Substitutions in a minibinder against a Lactococcus fujiensis acetyltransferase

The target is an acetyltransferase from Lactococcus fujiensis, or possibly one domain of it: MKKIFNVITKIKKNRIKKRFGRTGDNFDIATDIALIGGQYISVGNNFLCGARSTIGAWDTYASQKYTPEILIGDNVRINSDLYITAINRITIGNNVLLGRNILITDNSHGSGTEQDFQVAPSLRKLCSKGEVHIEDNVWIGNNAVVLPNVTIGESSIIGANSVVTKNIPPKSVAVGNPAHIVVK

The starting binder has 89 residues: SDAEEDAEDEEYEQRNGPSRQMYQQLLRRLRRLLAETEAAGSSARNRRTAGFLRAMIAEAEQNLAELEAEMRAHAADKERRQRRRRRRS

Predicted starting complex, target first:
Amino acid sequence: MKKIFNVITKIKKNRIKKRFGRTGDNFDIATDIALIGGQYISVGNNFLCGARSTIGAWDTYASQKYTPEILIGDNVRINSDLYITAINRITIGNNVLLGRNILITDNSHGSGTEQDFQVAPSLRKLCSKGEVHIEDNVWIGNNAVVLPNVTIGESSIIGANSVVTKNIPPKSVAVGNPAHIVVK
Amino acid sequence: SDAEEDAEDEEYEQRNGPSRQMYQQLLRRLRRLLAETEAAGSSARNRRTAGFLRAMIAEAEQNLAELEAEMRAHAADKERRQRRRRRRS
Repeated sequence: MKKIFNVITKIKKNRIKKRFGRTGDNFDIATDIALIGGQYISVGNNFLCGARSTIGAWDTYASQKYTPEILIGDNVRINSDLYITAINRITIGNNVLLGRNILITDNSHGSGTEQDFQVAPSLRKLCSKGEVHIEDNVWIGNNAVVLPNVTIGESSIIGANSVVTKNIPPKSVAVGNPAHIVVK
Repeated sequence: SDAEEDAEDEEYEQRNGPSRQMYQQLLRRLRRLLAETEAAGSSARNRRTAGFLRAMIAEAEQNLAELEAEMRAHAADKERRQRRRRRRS
């Protein structure tokens, strides 16, 4: 019984791995993840992503076309319940720890114009105000949100429940909504 | 087969080592930042910053503890499987 379950799980993980554009060595991912646009997603060595996560690179939404990319480096360890979506470009560097229930997005529905308000939110096109870059050695605590057009500089720490709306300098500690620097 | 199980156990053990090391490194850094913040004085700002750092330490400690519990559970299952092998031989 357990041996058959383990074989099925390994087969499912291998099928998911093959849907990525590129993967490194020692790839591991939970079998219940939602993967969209895997061909646009590359991960490095020792990638780990836990349960209930969504990884989406959207080349189409609401009849609009995009050229998305999600590029992830080596030793990226994601606990669970990640929601990462791209229509533009998201990069994650090396040696990054992501906690639980994190949202990372380079996009939003509409641009906030009066024409957009004439259309139901689900029917509005996705817009990106800029790329998202999470640099090397960053740790992001549980329930944090990273919004479009943000670079989190290397070795910075984002506290739990924070909403990052602007760039974070390297080697900083930021907390809050909106996130602000508490250690430089 | 027994060889396949041994390979799977080695993969599991090597996968979790890097995560454990990363949390240990994070905790060392957070504890250093906390000590520096407390040494800089007891201003309201420093007390607030120390509070945030303590919360971050607690979160990282919980993540490390959960990982270590998962590793212990795997080790116990591995031992049960190896006892069964010895009885077959």

The site spans strands and loops of the target, where hydrophobic L97, W139, I157, V173 and V175 are accompanied by charged D28, R77 and R100. The binder's first helix presents R15, S19, M22, Y23, L26, R29 and L30, and its second presents F52, M56, E59, N63 and E66.

All structures and binding outcomes here are computed predictions, not measurements. Each variant is made from the baseline, the best design so far, and compared with it.

Is the Y23F+L26K+L30F variant a weaker or stronger partner for the target? Far weaker, the prediction says. The original first-helix residues cover the target's L97, W139 and I157, and the variant cannot be placed reliably. Burying a lysine is a plausible cause, though the substitutions cannot be judged separately.

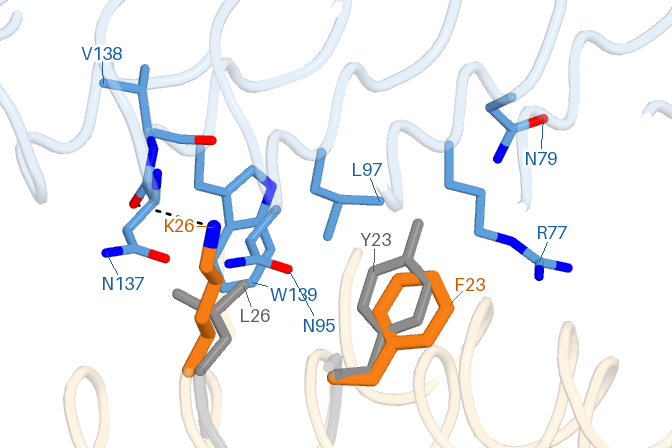
Binder L26K and Y23F, old side chains gray and new ones orange, with target residues including L97 and W139 in blue. These views use one predicted model apiece and draw its polar contacts as dashes; the text goes by what most predictions agree on, which may be fewer bonds.

What's the verdict on F52E? Neutral, with predicted binding about the same. The second-helix phenylalanine rests on the target's V175 and V182. Glutamate keeps only V175, while binder E11 gains a salt bridge to target K10. The aromatic ring seems dispensable.

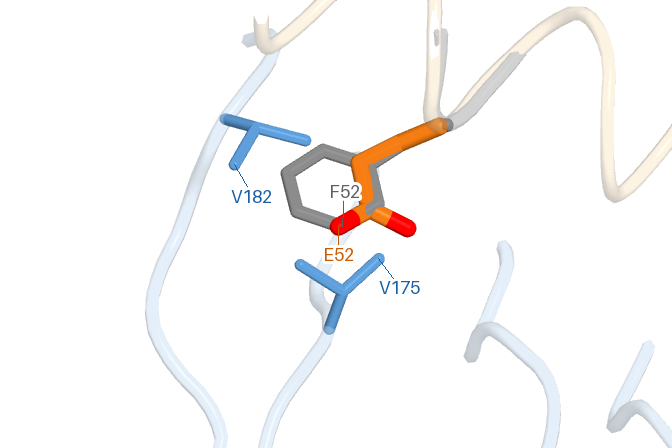
Binder F52E with target V175 and V182.

Is binding diminished in the E8A+R15G+L30A variant? Yes, greatly, as modelled. Binder E8 only grazes the target, but R15 forms a salt bridge with target D28 and a hydrogen bond with target R77, both lost with glycine. Shrinking binder L30 trades target I157 for W139. Lost packing and glycine's tendency to loosen helices may both contribute.

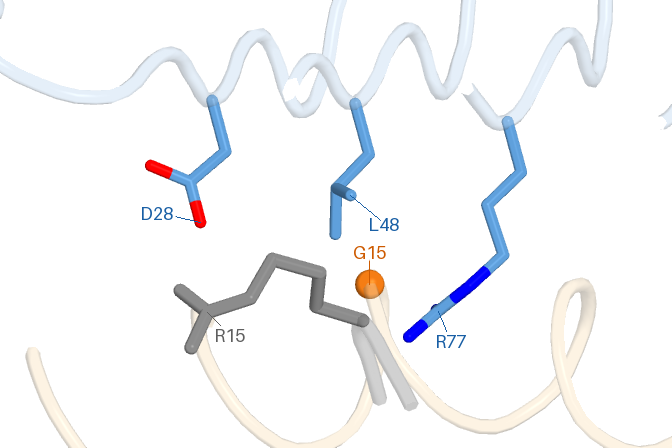
Binder R15G with target D28, L48 and R77.

Does E5Q+R29T+L30D make a weaker or stronger partner? A much weaker one is predicted. In the baseline's first helix, E5 pairs with target K3, R29 hydrogen-bonds to the backbone of target S155, and both R29 and L30 lean on target I157. The variant has no dependable binding arrangement. Aspartate beside a hydrophobic isoleucine is one suspect.

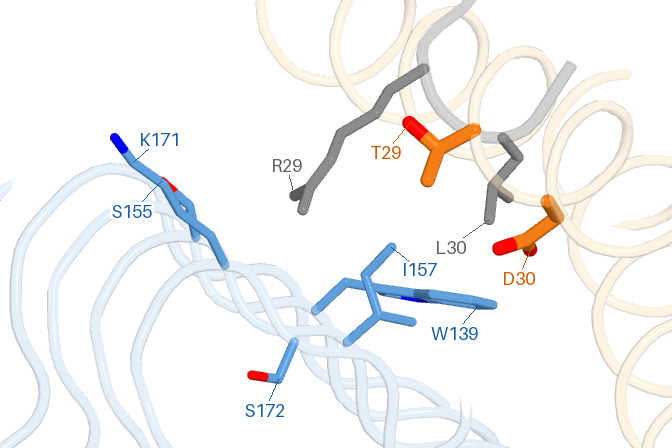
Binder R29T and L30D with target W139, S155 and I157.

What's the verdict on M22L+R29V+E59K? Very unfavourable, with far weaker computed binding. Leucine keeps methionine's contacts with target N95 and L97 but drops R77 and V96, and valine cannot make arginine's bond to target S155. Binder E59 lies against target W139 and hydrogen-bonds to N142, whereas lysine loses both and brings positive charge near target R100. Any of these could hurt.

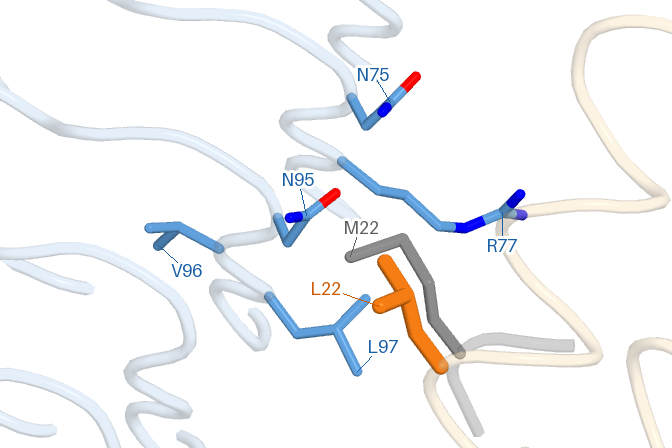
Binder M22L with target R77, N95, V96 and L97.

Is binding diminished in the R29K+L33M+M56F variant? Yes, the predicted loss is large. Lysine preserves arginine's contacts, and methionine at 33 turns a glancing touch into packing against target I157 and V173. At binder position 56, phenylalanine abandons target W139 and V173 for I157. A rigid ring may fit less well than flexible methionine, but the contacts alone do not explain so large a loss.

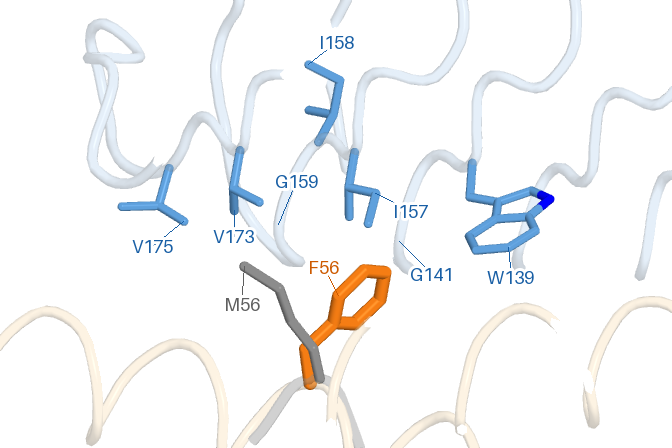
Binder M56F with target W139, I157 and V173.

Is the S19Q variant a weaker or stronger partner? Stronger, it appears from the prediction. This first-helix serine hydrogen-bonds to target R77. Glutamine keeps that bond, lies against the arginine and also bonds to the backbone of target N46, probably thanks to its longer reach. Binder R15 meanwhile exchanges its bond to target R77 for one to N26. This variant becomes the baseline.

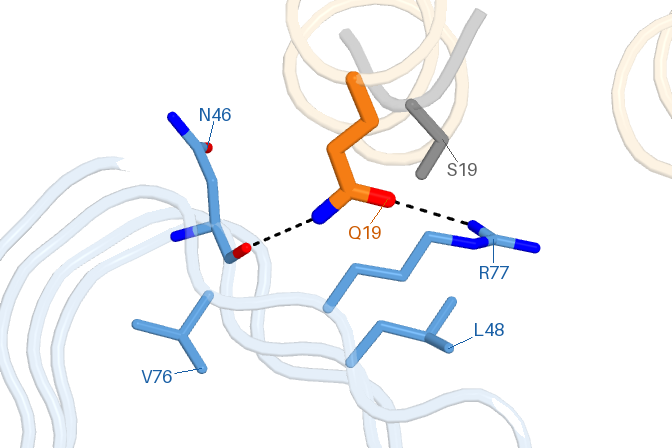
Binder S19Q with target N46 and R77.

What's the verdict on R15G+L26V+N63F? Unfavourable, with much weaker modelled binding. Glycine gives up arginine's hold on target N26, D28 and L48, and valine keeps leucine's contact with target W139 but not I157. Phenylalanine replaces a hydrogen bond to target N79 with broad packing that includes R100 and W139. Added contact in one place evidently does not ensure a better design.

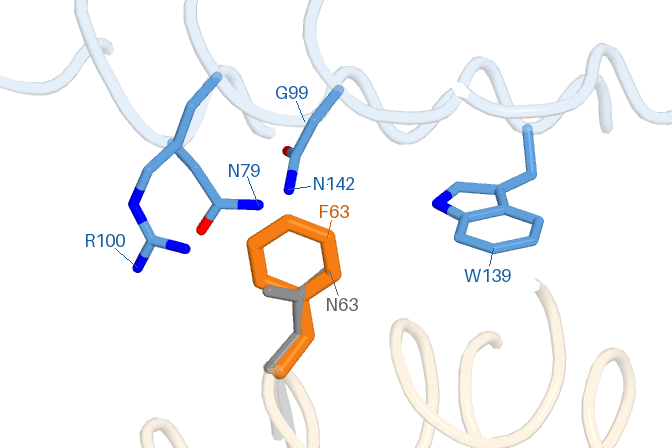
Binder N63F with target N79, R100, W139 and N142.

Is binding diminished in the P18V+Q19H+F52H variant? No; it is predicted to be enhanced. Valine meets target N75, where proline has no lasting contact. Histidine at 19 preserves glutamine's bonds to target N46 and R77, and histidine at 52 keeps target V175 but not V182. Replacing proline may also steady the first helix, although no substitution is isolated. All three pass into the new baseline.

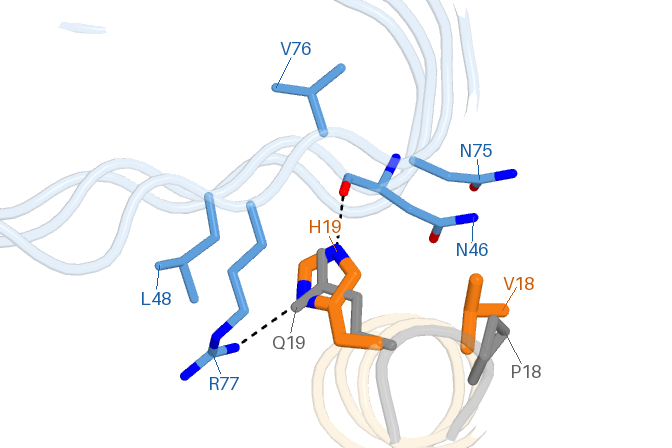
Binder Q19H and P18V with target N46, N75 and R77.

Is M22S+Y23F+E70R a weaker or stronger partner? Weaker, by prediction. Binder M22 spreads over target N75, N95, V96 and L97, and serine reaches only L97. Phenylalanine lacks the hydroxyl for tyrosine's bond to target N79. On the second helix, E70R turns a salt bridge with target R77 into a meeting of like charges. Each is a plausible cost.

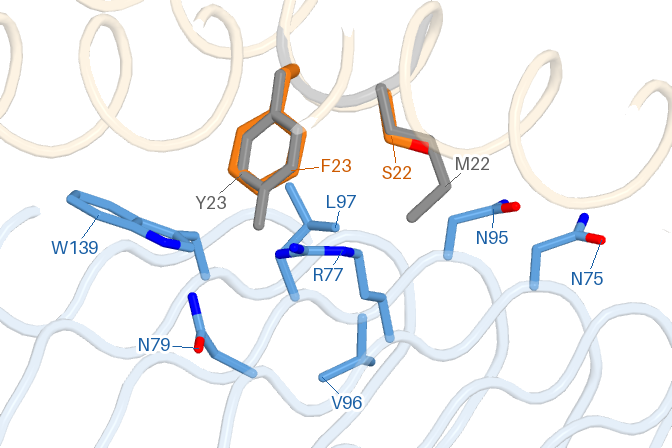
Binder Y23F and M22S with target N75, R77, N79 and L97.

What's the verdict on N63Q? Neutral. Computed binding is essentially unchanged. Asparagine only brushes target N79, R100 and W139, while the longer glutamine hydrogen-bonds to W139 and N142. Those bonds may merely replace bonds to water, and the baseline keeps asparagine.

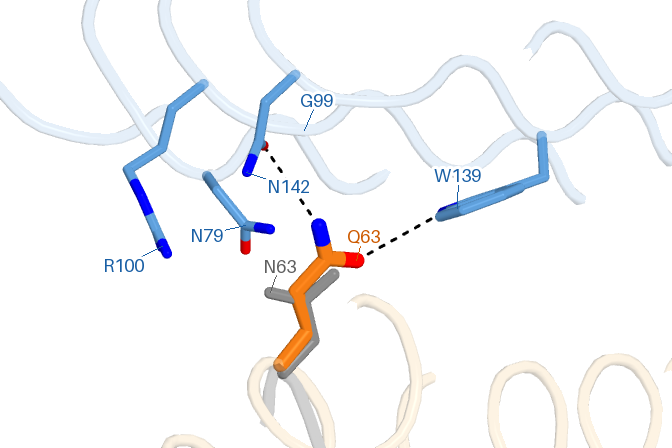
Binder N63Q with target W139 and N142.

Is binding diminished in the E4L+E11R+R15M variant? No, it is modelled as about the same. Binder position 4 loses a faint contact with target K10, and position 11 still touches target N26. Methionine loses arginine's salt bridge and hydrogen bond but still lies along target N26, D28, N46 and L48. This suggests that packing matters more than positive charge at 15, unless the other substitutions compensate.

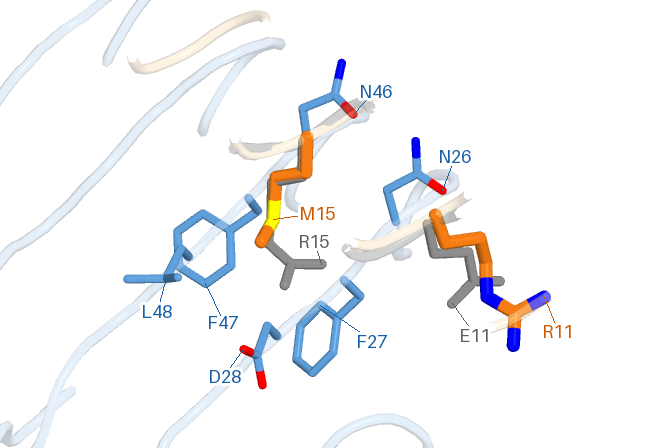
Binder R15M and E11R with target N26, D28, N46 and L48.

Is the E11D variant a weaker or stronger partner? Apparently neither, going by the prediction. The shorter acid touches target N26 as glutamate does, so length seems to matter little here.

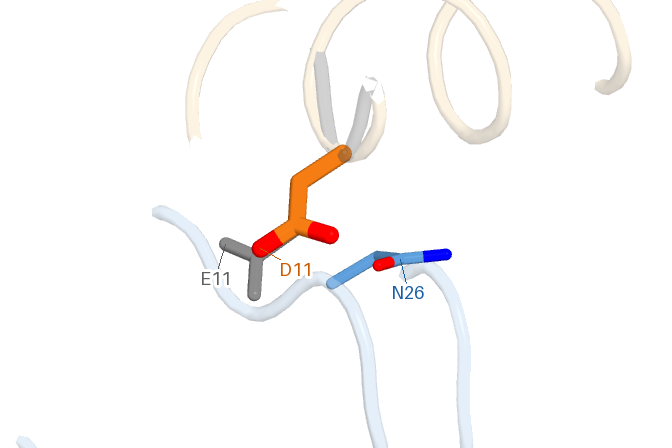
Binder E11D with target N26.

What's the verdict on R15D? Unfavourable, with weaker binding expected. Of arginine's contacts with target N26, D28, N46 and L48, aspartate retains only N46, and binder Q14 also loses its bond to target N26. Since methionine appears tolerated, the likely faults are short reach and negative charge near target D28.

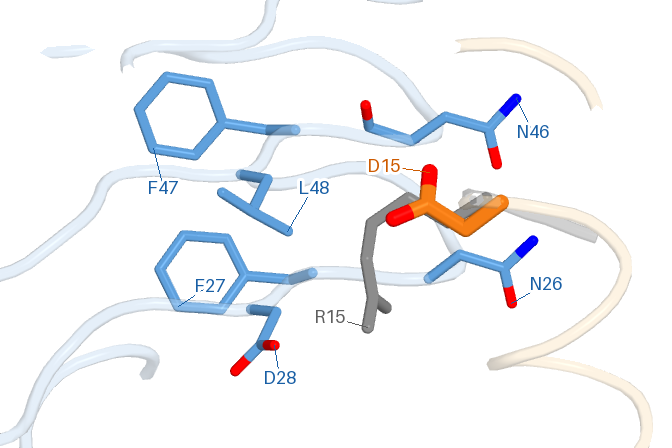
Binder R15D with target N26, D28, N46 and L48.

Is binding diminished in the E11N variant? No, it is predicted to hold roughly steady. Asparagine rests against target N26 just as glutamate does, suggesting that this contact needs no charge.

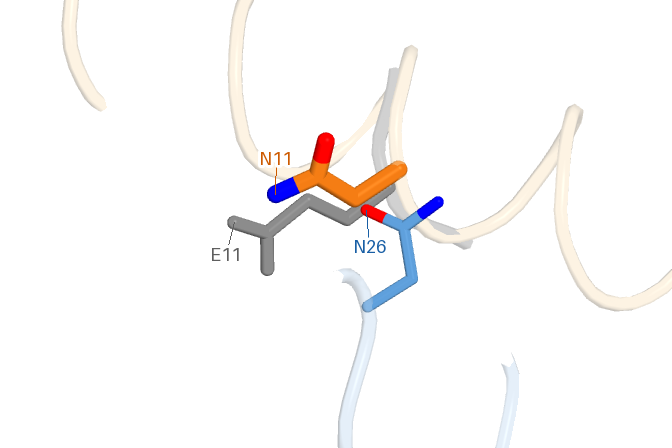
Binder E11N with target N26.

Is E8D+T49L+R80E a weaker or stronger partner? Neither, as far as the computation shows. Aspartate keeps glutamate's salt bridge to target K10, and binder position 80 has no stable contact either way. On the second helix, leucine settles against target V182 and V183, which threonine only skims, yet the variant gains nothing evident and is not kept.

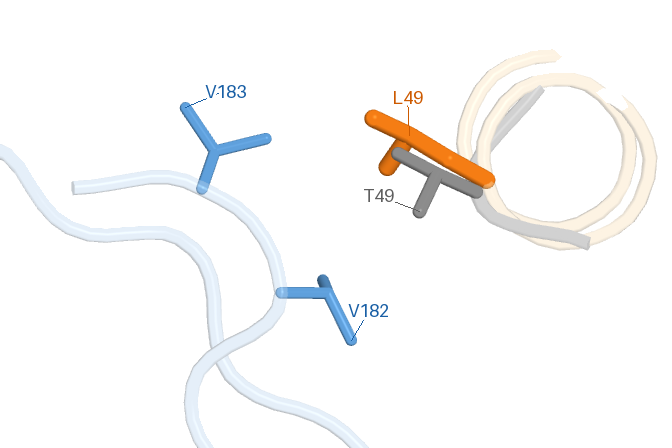
Binder T49L with target V182 and V183.

What's the verdict on E4F? Neutral, with little change in predicted binding. Near the binder's N terminus, glutamate hardly reaches target K10 and phenylalanine finds no steady partner, so the position probably lies outside the working interface.

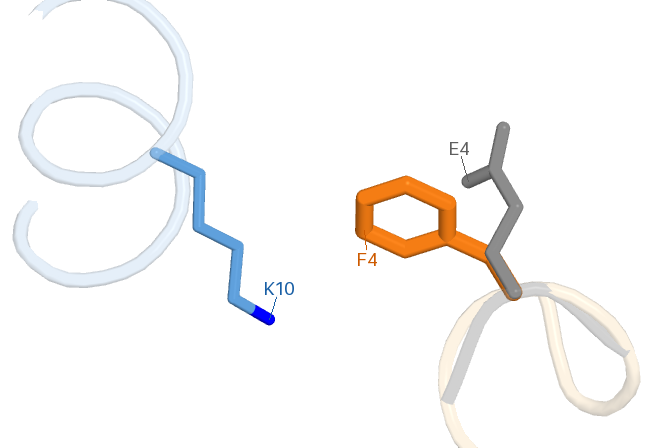
Binder E4F with target K10.

The best design carries P18V+S19H+F52H relative to the start, with far better predicted binding and a confidently modelled interface: SDAEEDAEDEEYEQRNGVHRQMYQQLLRRLRRLLAETEAAGSSARNRRTAGHLRAMIAEAEQNLAELEAEMRAHAADKERRQRRRRRRS

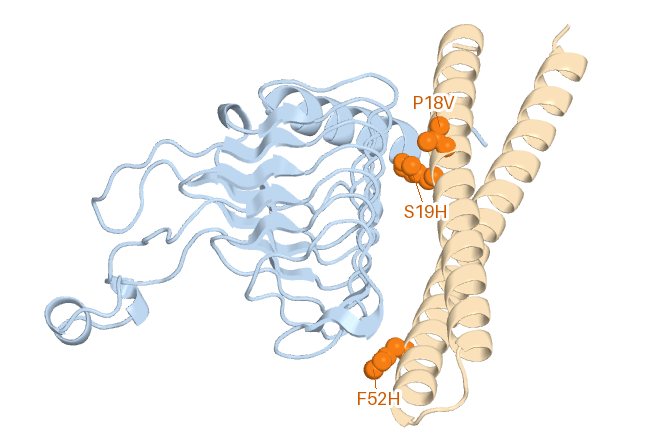
The final complex, with the target pale blue, the binder pale orange and the side chains that differ from the start as orange spheres.

For this target, the predictions favour a first helix with a long side chain at 15, arginine or possibly methionine, and glutamine or histidine at 19 to link target R77 with the backbone of N46. Valine at binder position 18 belongs to the best combination. Binder M22, Y23, L26, L30 and M56 cover the hydrophobic surface around target L97, W139 and I157. Around them, binder R29 and E59 supply hydrogen bonds, while E66 and E70 pair with target R100 and R77. Support for these core and rim residues comes only from contacts and combined substitutions.

The predictions disfavour aspartate at binder position 15, along with combinations that put glycine there, shrink, charge or add rings to the hydrophobic core, or set positive residues against the target's arginines. They leave room for variation at binder positions 4, 11 and 52, and show no clear reward for extra contacts at 49 or 63.